A single tyrosine near the C-terminal end of the target, set between an isoleucine and a lysine, anchors this site, with charged residues of both signs around it. The target is a lipoprotein YgdI/YgdR-like SH3-like domain-containing protein from a Gammaproteobacteria bacterium. The binder is an antibody Fv, whose heavy and light chains are called HC and LC here. Every structure and every verdict below is computed; nothing has been measured in a laboratory.

Target sequence: MTKKLSFALLSLLLLSACTNYFSQYRTVYRIETTDGHRYYSSRQPSLNKSAGIYEIKDLDGNEYRIKQDLIYKVEKYKHKK

Starting design, the first reference: VH: EVQLVQSGGGLVKPGGSLRLSCAASGITISSYKMSWVRQAPGKGLEWVSVIFPSGNTYYADSVKGRFTISRDNSKNTLYLQMNSLRAEDTAVYYCARDRRRVNDDDDKEYWGQGTLVTVSS VL: DIQMTQSPSSLSASVGDRVTITCRASQSDDIYLNWYQQKPGKAPKLLIYAADKLQSGVPSRFSGSGSETEFTLTISSLHPDDFATYYCQQDFGSTPGTFGQGTKVEIK

Co-folded model of the target and the binder:
């Protein structure tokens, strides 16, 4: 009983440590346009297919609507908070 | 097959001019970010200039005001006009086409073979 | 400007060795980092983009990691074809991308 409880507590502490480590970093989407501007978002950009427009909310909460053909690249990476 | 074939290098005296060419085949360059990168003999890589699909251009401080990147979409060719050349401009010059995430087959970077420019009196 | 400093400048290694090359940025955050391989007389070849993503056609023994100001290229088991010079590059779209000074990997 005691060893099983101690192992479970240790496993919870290890999981908490891993969760805390990953909370120092988050997934960011970098959106580059054909004129060289870059936008950074915590979420994958939403494509409105009927309008042909990407909707982007950046890390500061600003919103942008960008025509699909003006998007050069969208890439996901890890970013320190 | 995609190729970037370079030409226009050579020996030139300080203060002179050269125009480098980078002809693309198998793709159009108008929809891609295109760059010039140089490498002085025995040295590392140095970014020189970039042109975006929109036509926006950017330059390294060391060449700003002397070099002009341009492209002719009808000839599918990238250019670097180099004026007021200096000894420190001596290098192998590479053109490169950046990746664009159109699909996995188009997600490759391409480089020309390099063109030597020697600036010497 | 963001300066990229590679370490070491050169190293000697044997086939089968694990090789690690480090690239440090002078400023933190938001660095989109690429790794290139260059052999004598040839143009550079992209290996890793966005710090940890393997370019198509690159052997899986190459891997990238890191974020912020410190990035690492690892070759898990060195092959004869891997003796070359390696460069990191930061890439901010509107700002010219700068290269590290290079790391030469030589046969021991």
């Amino acid at each position: 009983m005691t060893k099983k409880l101690s192992f479970a507590l240790l496993s919870l502490l290890l999981l908490s440590a891993c969760t805390n480590y990953f909370s120092q970093y988050r997934t960011v989407y970098r959106i580059e346009t054909t004129d060289g501007h870059r936008y950074y978002s915590s979420r994958q950009p939403s494509l409105n297919k009927s309008a042909g427009i990407y909707e982007i909310k950046d890390l500061d909460g600003n919103e942008y609507r960008i025509k699909q053909d003006l998007i050069y690249k969208v890439e996901k990476y890890k970013h320190k908070k | 097959e995609v190729q970037l074939v370079q030409s226009g290098g050579g020996l030139v005296k300080p203060g002179g001019s050269l125009r480098l060419s980078c002809a693309a085949s198998g793709i159009t360059i108008s929809s891609y970010k295109m760059s010039w990168v140089r490498q002085a003999p025995g040295k590392g890589l140095e970014w020189v200039s970039v042109i975006f699909p929109s036509g926006n251009t950017y330059y390294a401080d060391s060449v700003k005001g002397r070099f002009t990147i341009s492209r002719d979409n009808s000839k599918n060719t990238l250019y670097l006009q180099m004026n007021s050349l200096r000894a420190e401009d001596t290098a192998v010059y590479y053109c490169a086409r950046d990746r664009r995430r159109v699909n996995d087959d188009d997600d490759k970077e391409y480089w020309g073979q390099g063109t030597l420019v020697t600036v010497s009196s | 400007d963001i300066q990229m400093t590679q370490s070491p400048s050169s190293l000697s290694a044997s086939v089968g060795d694990r090789v690690t090359i480090t690239c440090r940025a002078s400023q933190s955050d938001d660095i989109y980092l690429n790794w290139y391989q260059q052999k004598p007389g040839k143009a550079p070849k992209l290996l890793i983009y966005a710090a940890d993503k393997l370019q198509s056609g690159v052997p899986s023994r190459f891997s990238g990691s890191g974020s912020e100001t410190e990035f690492t290229l690892t070759i898990s088991s060195l092959h004869p074809d891997d003796f070359a010079t390696y460069y990191c590059q930061q890439d901010f779209g509107s700002t010219p991308g700068t290269f590290g000074q290079g790391t030469k990997v030589e046969i021991k």

Each chain is numbered straight through from its first residue. The anchoring tyrosine is target Tyr72. In the starting model it meets HC Lys33, Pro53, Arg99 and Arg100, while LC Asp91 forms a salt bridge with target Arg38. Each step below is judged against the reference, the best design so far.

Step 1: what does the mutation LC tyrosine 32 to threonine, in CDR-L1, do?

Prediction: it comes out ahead of the reference and is carried forward. Tyr32 packs against target Arg30 and Glu75 and hydrogen-bonds to Glu75; Thr32 keeps only a light touch on Arg30. The gains lie on the heavy chain, where Asp98 and Arg101 pick up hydrogen bonds to target Tyr72, and Arg100 one to the backbone of Asp69. Perhaps the smaller side chain leaves that loop room to settle.

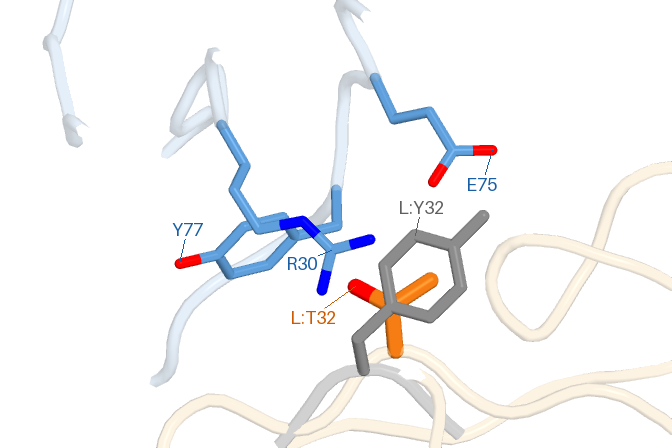
LC tyrosine 32 (gray) and its replacement threonine (orange), with target Arg30, Glu75 and Tyr77 in blue. Dashes in these pictures mark polar contacts in a single prediction; some don't hold up in repeat predictions, and the text doesn't count them.

Step 2: how does HC arginine 100 to phenylalanine, in CDR-H3, compare?

Prediction: the mutation is deleterious, and the reference stays. The arginine side chain hydrogen-bonds to the backbone of target Asp69 and Ile71 while packing against Tyr72. Phenylalanine keeps the packing but loses both hydrogen bonds, likely because its ring has no polar group to offer.

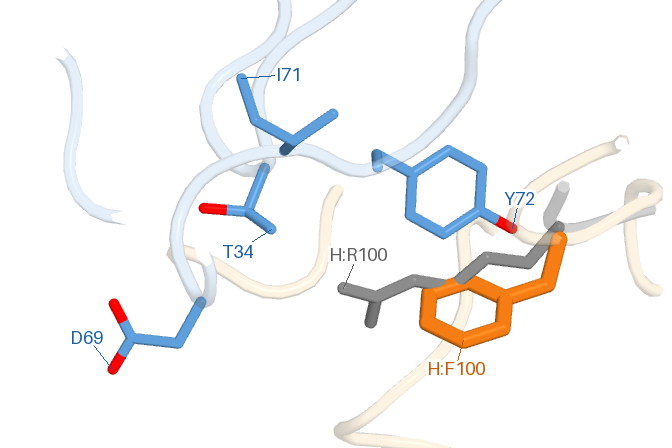
HC arginine 100 to phenylalanine, beside target Thr34, Asp69, Ile71 and Tyr72.

Step 3: what follows from two neighboring mutations in CDR-H1, HC tyrosine 32 to phenylalanine and HC lysine 33 to asparagine?

Prediction: the pair is far less likely to bind, by the model, and is dropped. In the reference, Lys33 forms a salt bridge with target Glu32 and contacts Tyr72, which Tyr32 only grazes. The model finds no placement it trusts for the double mutant. Asparagine has no charge to pair with Glu32, a plausible cause, but the two changes are not separated.

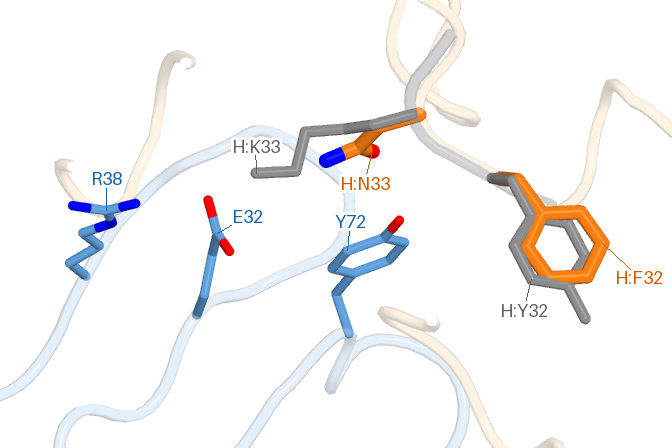
HC tyrosine 32 to phenylalanine and lysine 33 to asparagine, laid onto the earlier design's pose, with target Glu32, Arg38 and Tyr72.

Step 4: in CDR-H3, what do HC aspartate 98 to asparagine and HC arginine 101 to lysine do together?

Prediction: affinity decreases, and the reference is unchanged. Asp98 forms a salt bridge with target Lys73 and a hydrogen bond to Tyr72; Asn98 is left with a slight touch on Tyr72. Lys101 keeps the backbone-to-backbone bond with Tyr72 and adds one with Val74. The lost negative charge at 98 may matter most, though the pair is only tested jointly.

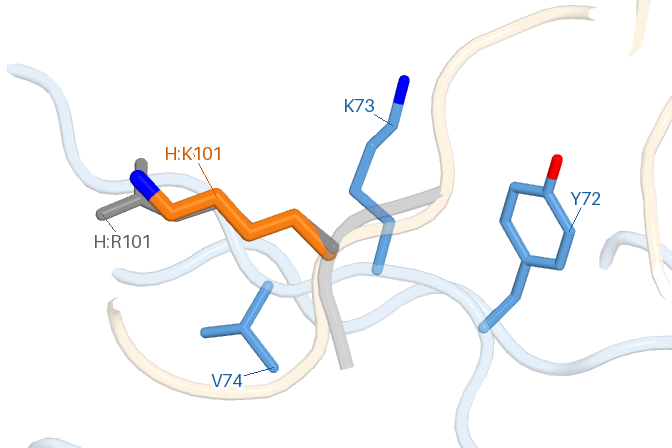
HC arginine 101 to lysine, with target Tyr72, Lys73 and Val74.

Step 5: what does HC phenylalanine 52 to leucine, in CDR-H2, change?

Prediction: the mutation is neutral, so it is not adopted. Phe52 packs against target Thr34, Asp35 and Gly36, whereas Leu52 keeps only Asp35. Both side chains are greasy, which may be enough here, even with less contact.

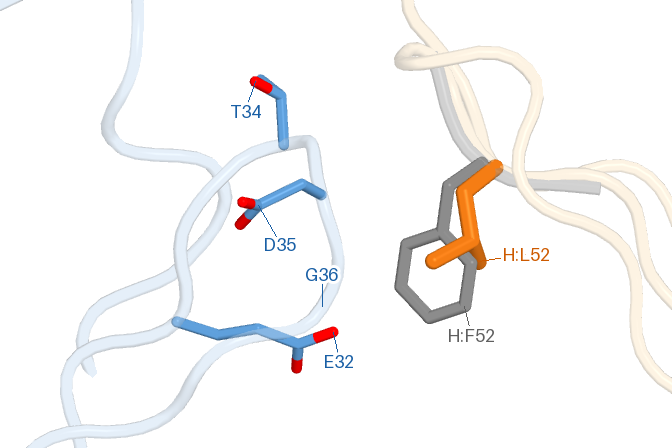
HC phenylalanine 52 to leucine, near target Glu32, Thr34, Asp35 and Gly36.

Step 6: how do HC lysine 33 to alanine, in CDR-H1, and LC aspartate 30 to serine, in CDR-L1, fare as a pair?

Prediction: they impair binding, and neither is kept. Ala33 still packs against target Tyr72 and holds it with a backbone hydrogen bond, but the salt bridge to Glu32 is gone, as expected of an uncharged side chain. Asp30 gives up its hydrogen bond and packing with Tyr40, while Ser30 forms a backbone hydrogen bond to Tyr77. Arg100 also loses its bonds to the Asp69 and Ile71 backbone. The share of each mutation is unknown.

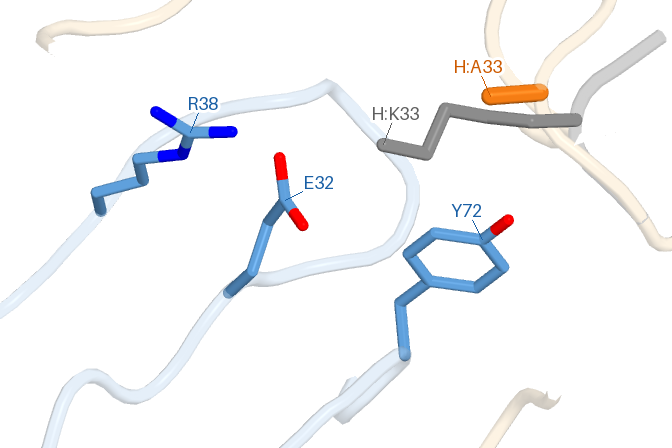
HC lysine 33 to alanine, with target Glu32, Arg38 and Tyr72.

Step 7: what happens in CDR-L3 with LC aspartate 91 to methionine and LC serine 94 to asparagine?

Prediction: the double mutant falls far behind the reference, which stands. Asp91 makes salt bridges and backbone hydrogen bonds with target Arg30 and Arg38; Ser94 has just a faint contact with Gly36. With both changed, no reliable pose emerges. Methionine cannot answer two positive charges, so position 91 is the likelier culprit, but that is an inference.

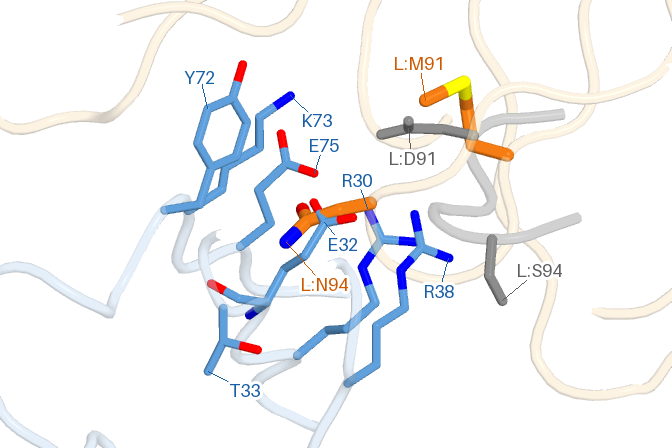
LC aspartate 91 to methionine and serine 94 to asparagine, laid onto the earlier design's pose, with target Arg30, Arg38, Glu75 and nearby residues.

Step 8: what is the effect of LC phenylalanine 92 to serine, also in CDR-L3?

Prediction: about as likely to bind as the reference, by the model, and not carried forward. Phe92 has only a slight contact with target Arg38, and Ser92 has slight ones with Arg30 and Arg38. A side chain this little involved probably has little to lose.

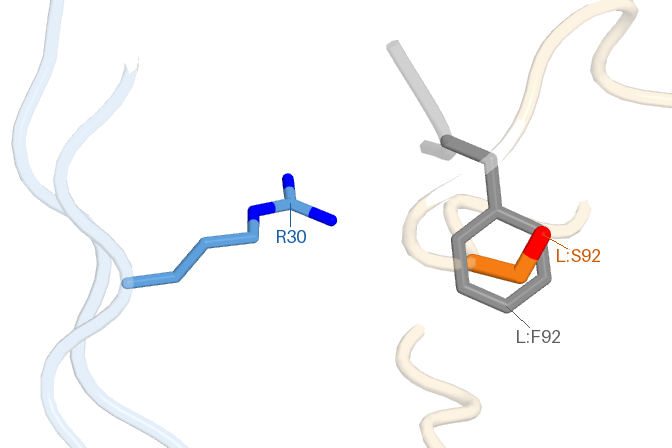
LC phenylalanine 92 to serine, the old binder laid onto the new pose, with target Arg30.

Step 9: what do HC lysine 33 to proline, in CDR-H1, and LC threonine 32 to tyrosine, in CDR-L1, do together?

Prediction: strongly deleterious, and the reference remains. Lys33 loses its salt bridge to target Glu32 and its contacts with Tyr72, as the model no longer gives a dependable pose. The LC change merely restores the starting residue, and the starting design does have a pose, so the collapse points to proline. Proline lacks both the charge and the backbone NH of lysine.

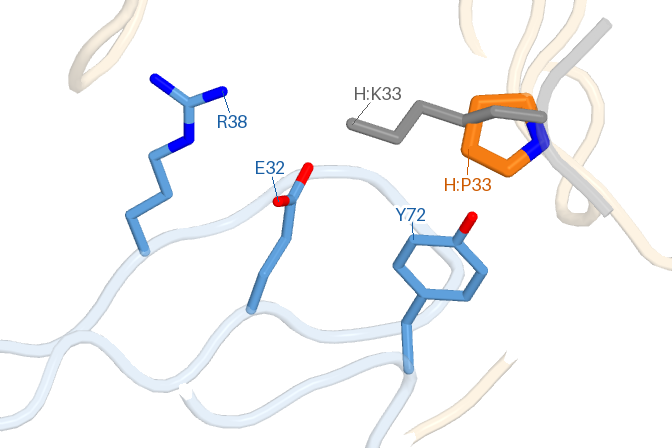
HC lysine 33 to proline, with target Glu32, Arg38 and Tyr72.

Step 10: does LC tyrosine 49 to asparagine, in the framework, matter?

Prediction: affinity is essentially unchanged, and the mutation is left out. Tyr49 lightly touches target Glu75, while Asn49 hydrogen-bonds to it. Elsewhere, HC Asp98 and Arg101 lose hydrogen bonds to Tyr72, which may offset the polar gain.

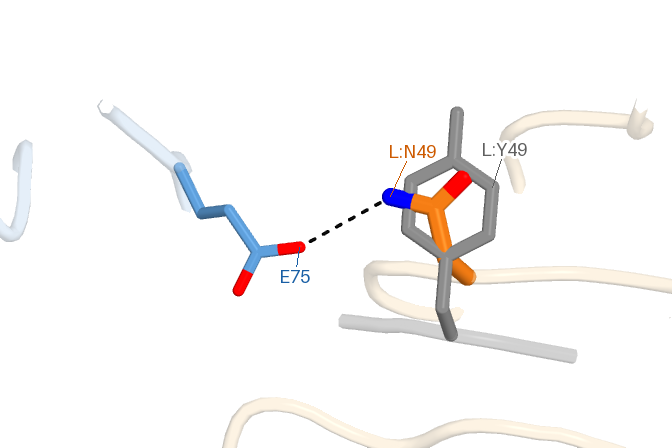
LC tyrosine 49 to asparagine, with target Glu75.

Step 11: how does HC tyrosine 32 to isoleucine, in CDR-H1, score on its own?

Prediction: it comes out behind, so tyrosine stays in the reference. Either residue makes only marginal contact with target Tyr72, so the position's own contacts don't explain the drop. What disappears is nearby: the hydrogen bonds of HC Arg100 to the backbone of Asp69 and Ile71, and that of Arg101 to Tyr72. Losing the aromatic ring may unsettle that loop.

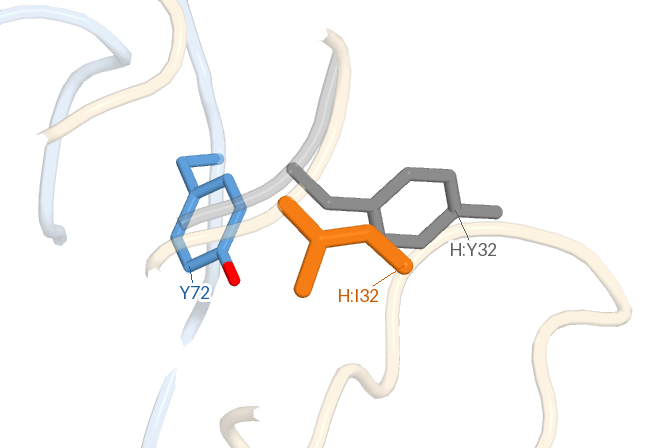
HC tyrosine 32 to isoleucine, with target Tyr72.

Step 12: what if HC arginine 100, in CDR-H3, becomes tyrosine?

Prediction: binding is impaired, and arginine is retained. Like the phenylalanine of step 2, Tyr100 packs against target Tyr72 but makes no hydrogen bond to the backbone of Asp69 or Ile71. Its hydroxyl evidently does not replace the charged, polar end of arginine.

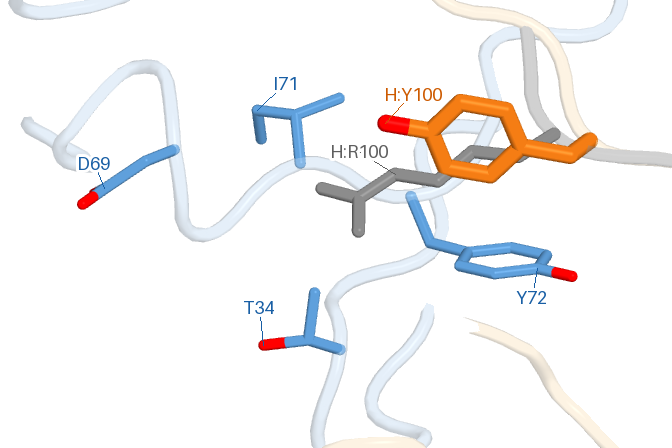
HC arginine 100 to tyrosine, beside target Thr34, Asp69, Ile71 and Tyr72.

Step 13: what does LC isoleucine 31 to aspartate, in CDR-L1, bring?

Prediction: beneficial, and the mutation joins LC Thr32 in the reference. Ile31 has no lasting contact with the target; Asp31 gains slight ones with Tyr77 and His79, and neighboring Thr32 now packs against Tyr77. The new contacts are modest, but a negative charge plausibly suits a stretch of target rich in lysine.

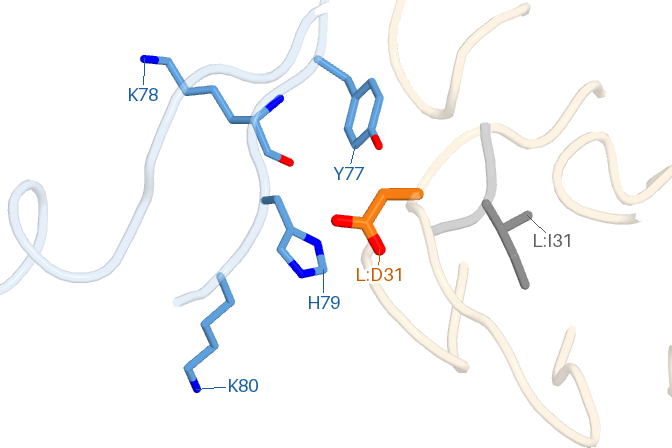
LC isoleucine 31 to aspartate, with target Tyr77, Lys78, His79 and Lys80.

Step 14: how do HC arginine 99 to isoleucine, in CDR-H3, and LC serine 94 to proline, in CDR-L3, perform together?

Prediction: the pair is more likely to bind than the reference, by the model, and both mutations are carried forward. Arg99 sits close to target Lys73, like charge facing like. Ile99 removes that clash and keeps the backbone hydrogen bond to Tyr72, a likely source of benefit. Pro94 gains only a faint touch on Gly36, but its share is not isolated.

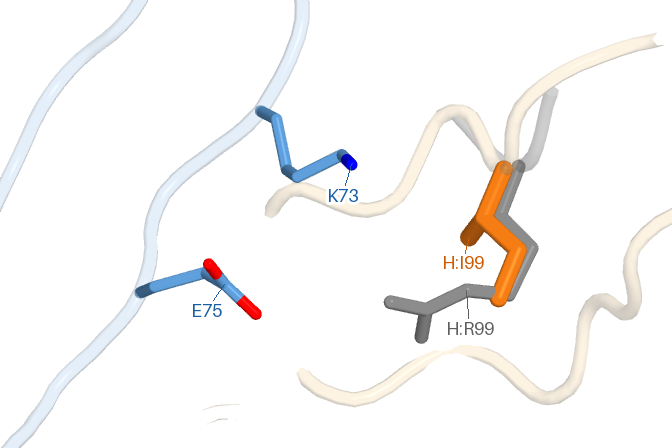
HC arginine 99 to isoleucine, with target Lys73 and Glu75.

Step 15: what do HC phenylalanine 52 to tyrosine, in CDR-H2, and LC proline 94 to threonine, in CDR-L3, add up to?

Prediction: neutral as a pair, so the reference keeps Phe52 and Pro94. Tyr52 retains the packing on target Thr34, Asp35 and Gly36, and adds packing on Glu32 plus a hydrogen bond to it, as its hydroxyl allows. Thr94 loses the faint contact with Gly36. The added contacts bring no predicted gain, and nothing in the model's contacts says why.

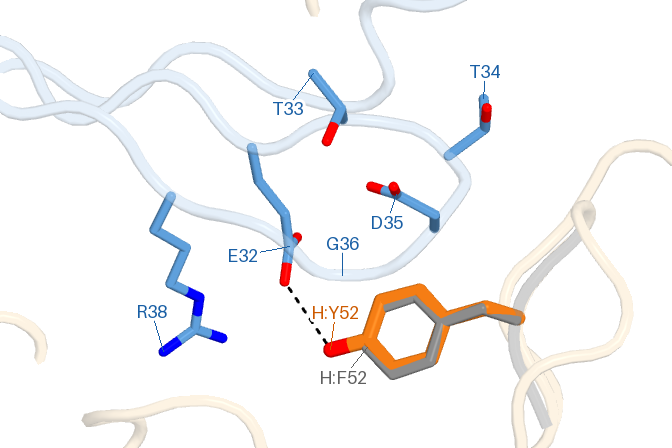
HC phenylalanine 52 to tyrosine, with target Glu32, Thr34, Asp35, Gly36 and nearby residues.

Step 16: what does LC lysine 53 to asparagine, in CDR-L2, do?

Prediction: it lands level with the reference and is not adopted. Both side chains hydrogen-bond to the backbone of target Lys76. That bond needs a polar group rather than a positive charge, which probably explains the tie.

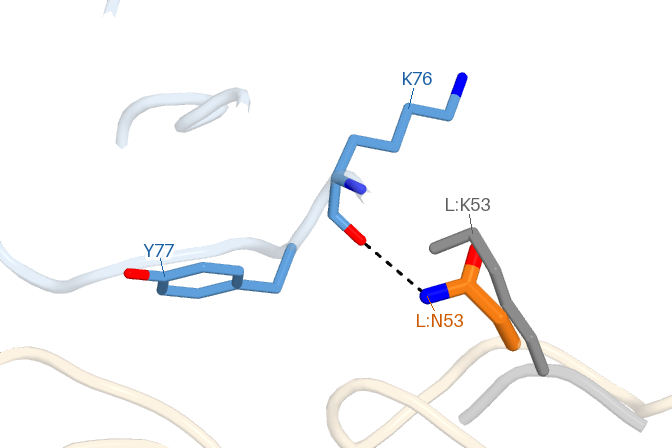
LC lysine 53 to asparagine, with target Lys76 and Tyr77.

Step 17: how do LC lysine 53 to arginine, in CDR-L2, and LC glycine 93 to isoleucine, in CDR-L3, compare?

Prediction: no real change in affinity, and neither mutation is taken up. Arg53 keeps the hydrogen bond to the Lys76 backbone. Ile93 turns glycine's slight contact with target Arg38 into packing on Glu32, Gly36 and Arg38. Those partners are largely polar or charged, so a greasy side chain may gain little from them.

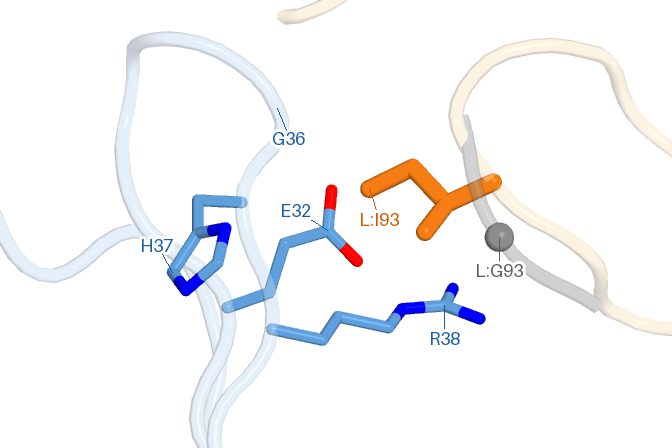
LC glycine 93 to isoleucine, with target Glu32, Gly36, His37 and Arg38.

Step 18: what does HC phenylalanine 52 to tyrosine do alone?

Prediction: neutral again, and Phe52 stays. The hydrogen bond to target Glu32 and the wider packing return, without a predicted advantage. The new polar contact may simply be worth little here.

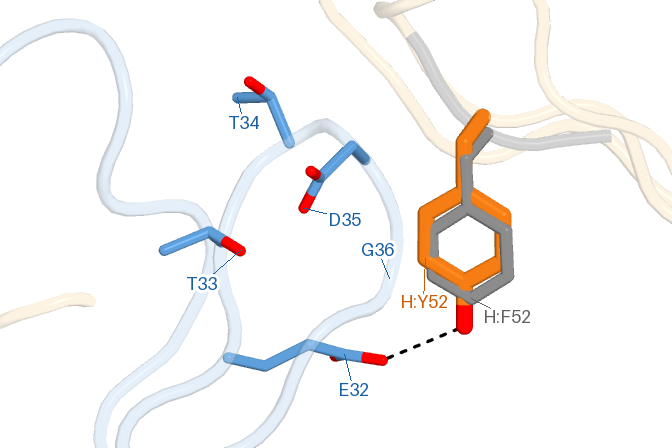
HC phenylalanine 52 to tyrosine alone, with target Glu32, Thr33, Thr34, Asp35 and Gly36.

The best design overall is therefore the reference set at step 14. It carries LC Thr32, LC Asp31, HC Ile99 and LC Pro94, and its predicted affinity is far higher than the starting design's.

Final design: VH: EVQLVQSGGGLVKPGGSLRLSCAASGITISSYKMSWVRQAPGKGLEWVSVIFPSGNTYYADSVKGRFTISRDNSKNTLYLQMNSLRAEDTAVYYCARDIRRVNDDDDKEYWGQGTLVTVSS VL: DIQMTQSPSSLSASVGDRVTITCRASQSDDDTLNWYQQKPGKAPKLLIYAADKLQSGVPSRFSGSGSETEFTLTISSLHPDDFATYYCQQDFGPTPGTFGQGTKVEIK

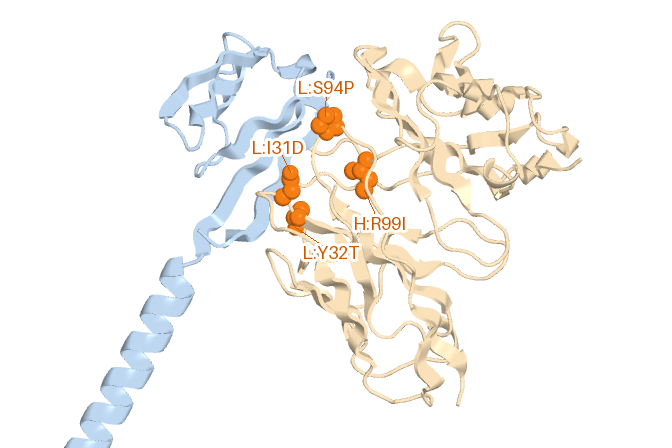
The whole final complex, target pale blue and binder pale orange, with the side chains that differ from the start as orange spheres.

What does this target want from a binder, by these predictions? Around target Tyr72, they favor arginine at HC 100, whose side chain reaches the backbone of Asp69 and Ile71; phenylalanine and tyrosine both fall behind there. They favor lysine at HC 33, facing Glu32. Asparagine, alanine and proline all lose ground, always alongside a second mutation, with proline the clearest case. Tyrosine at HC 32 also looks worth keeping, since isoleucine alone does worse.

Acidic residues suit the target's basic patches. LC Asp91 pairs with Arg30 and Arg38, and HC Asp98 with Lys73, though each was replaced only together with another residue. LC Asp31 improves on isoleucine by itself, and in the final model it forms salt bridges with Arg30 and Arg38. At LC 32, small threonine is favored over bulky tyrosine.

Near Lys73, the predictions advise against a positive charge at HC 99, with the caution that isoleucine there arrived together with LC Pro94. Other positions are forgiving: HC 52 accepts phenylalanine, leucine or tyrosine, LC 53 accepts lysine or asparagine, and LC 49 and 92 tolerate the one change tried at each. The broader caution is that extra contacts alone, as with Tyr52, need not raise predicted affinity.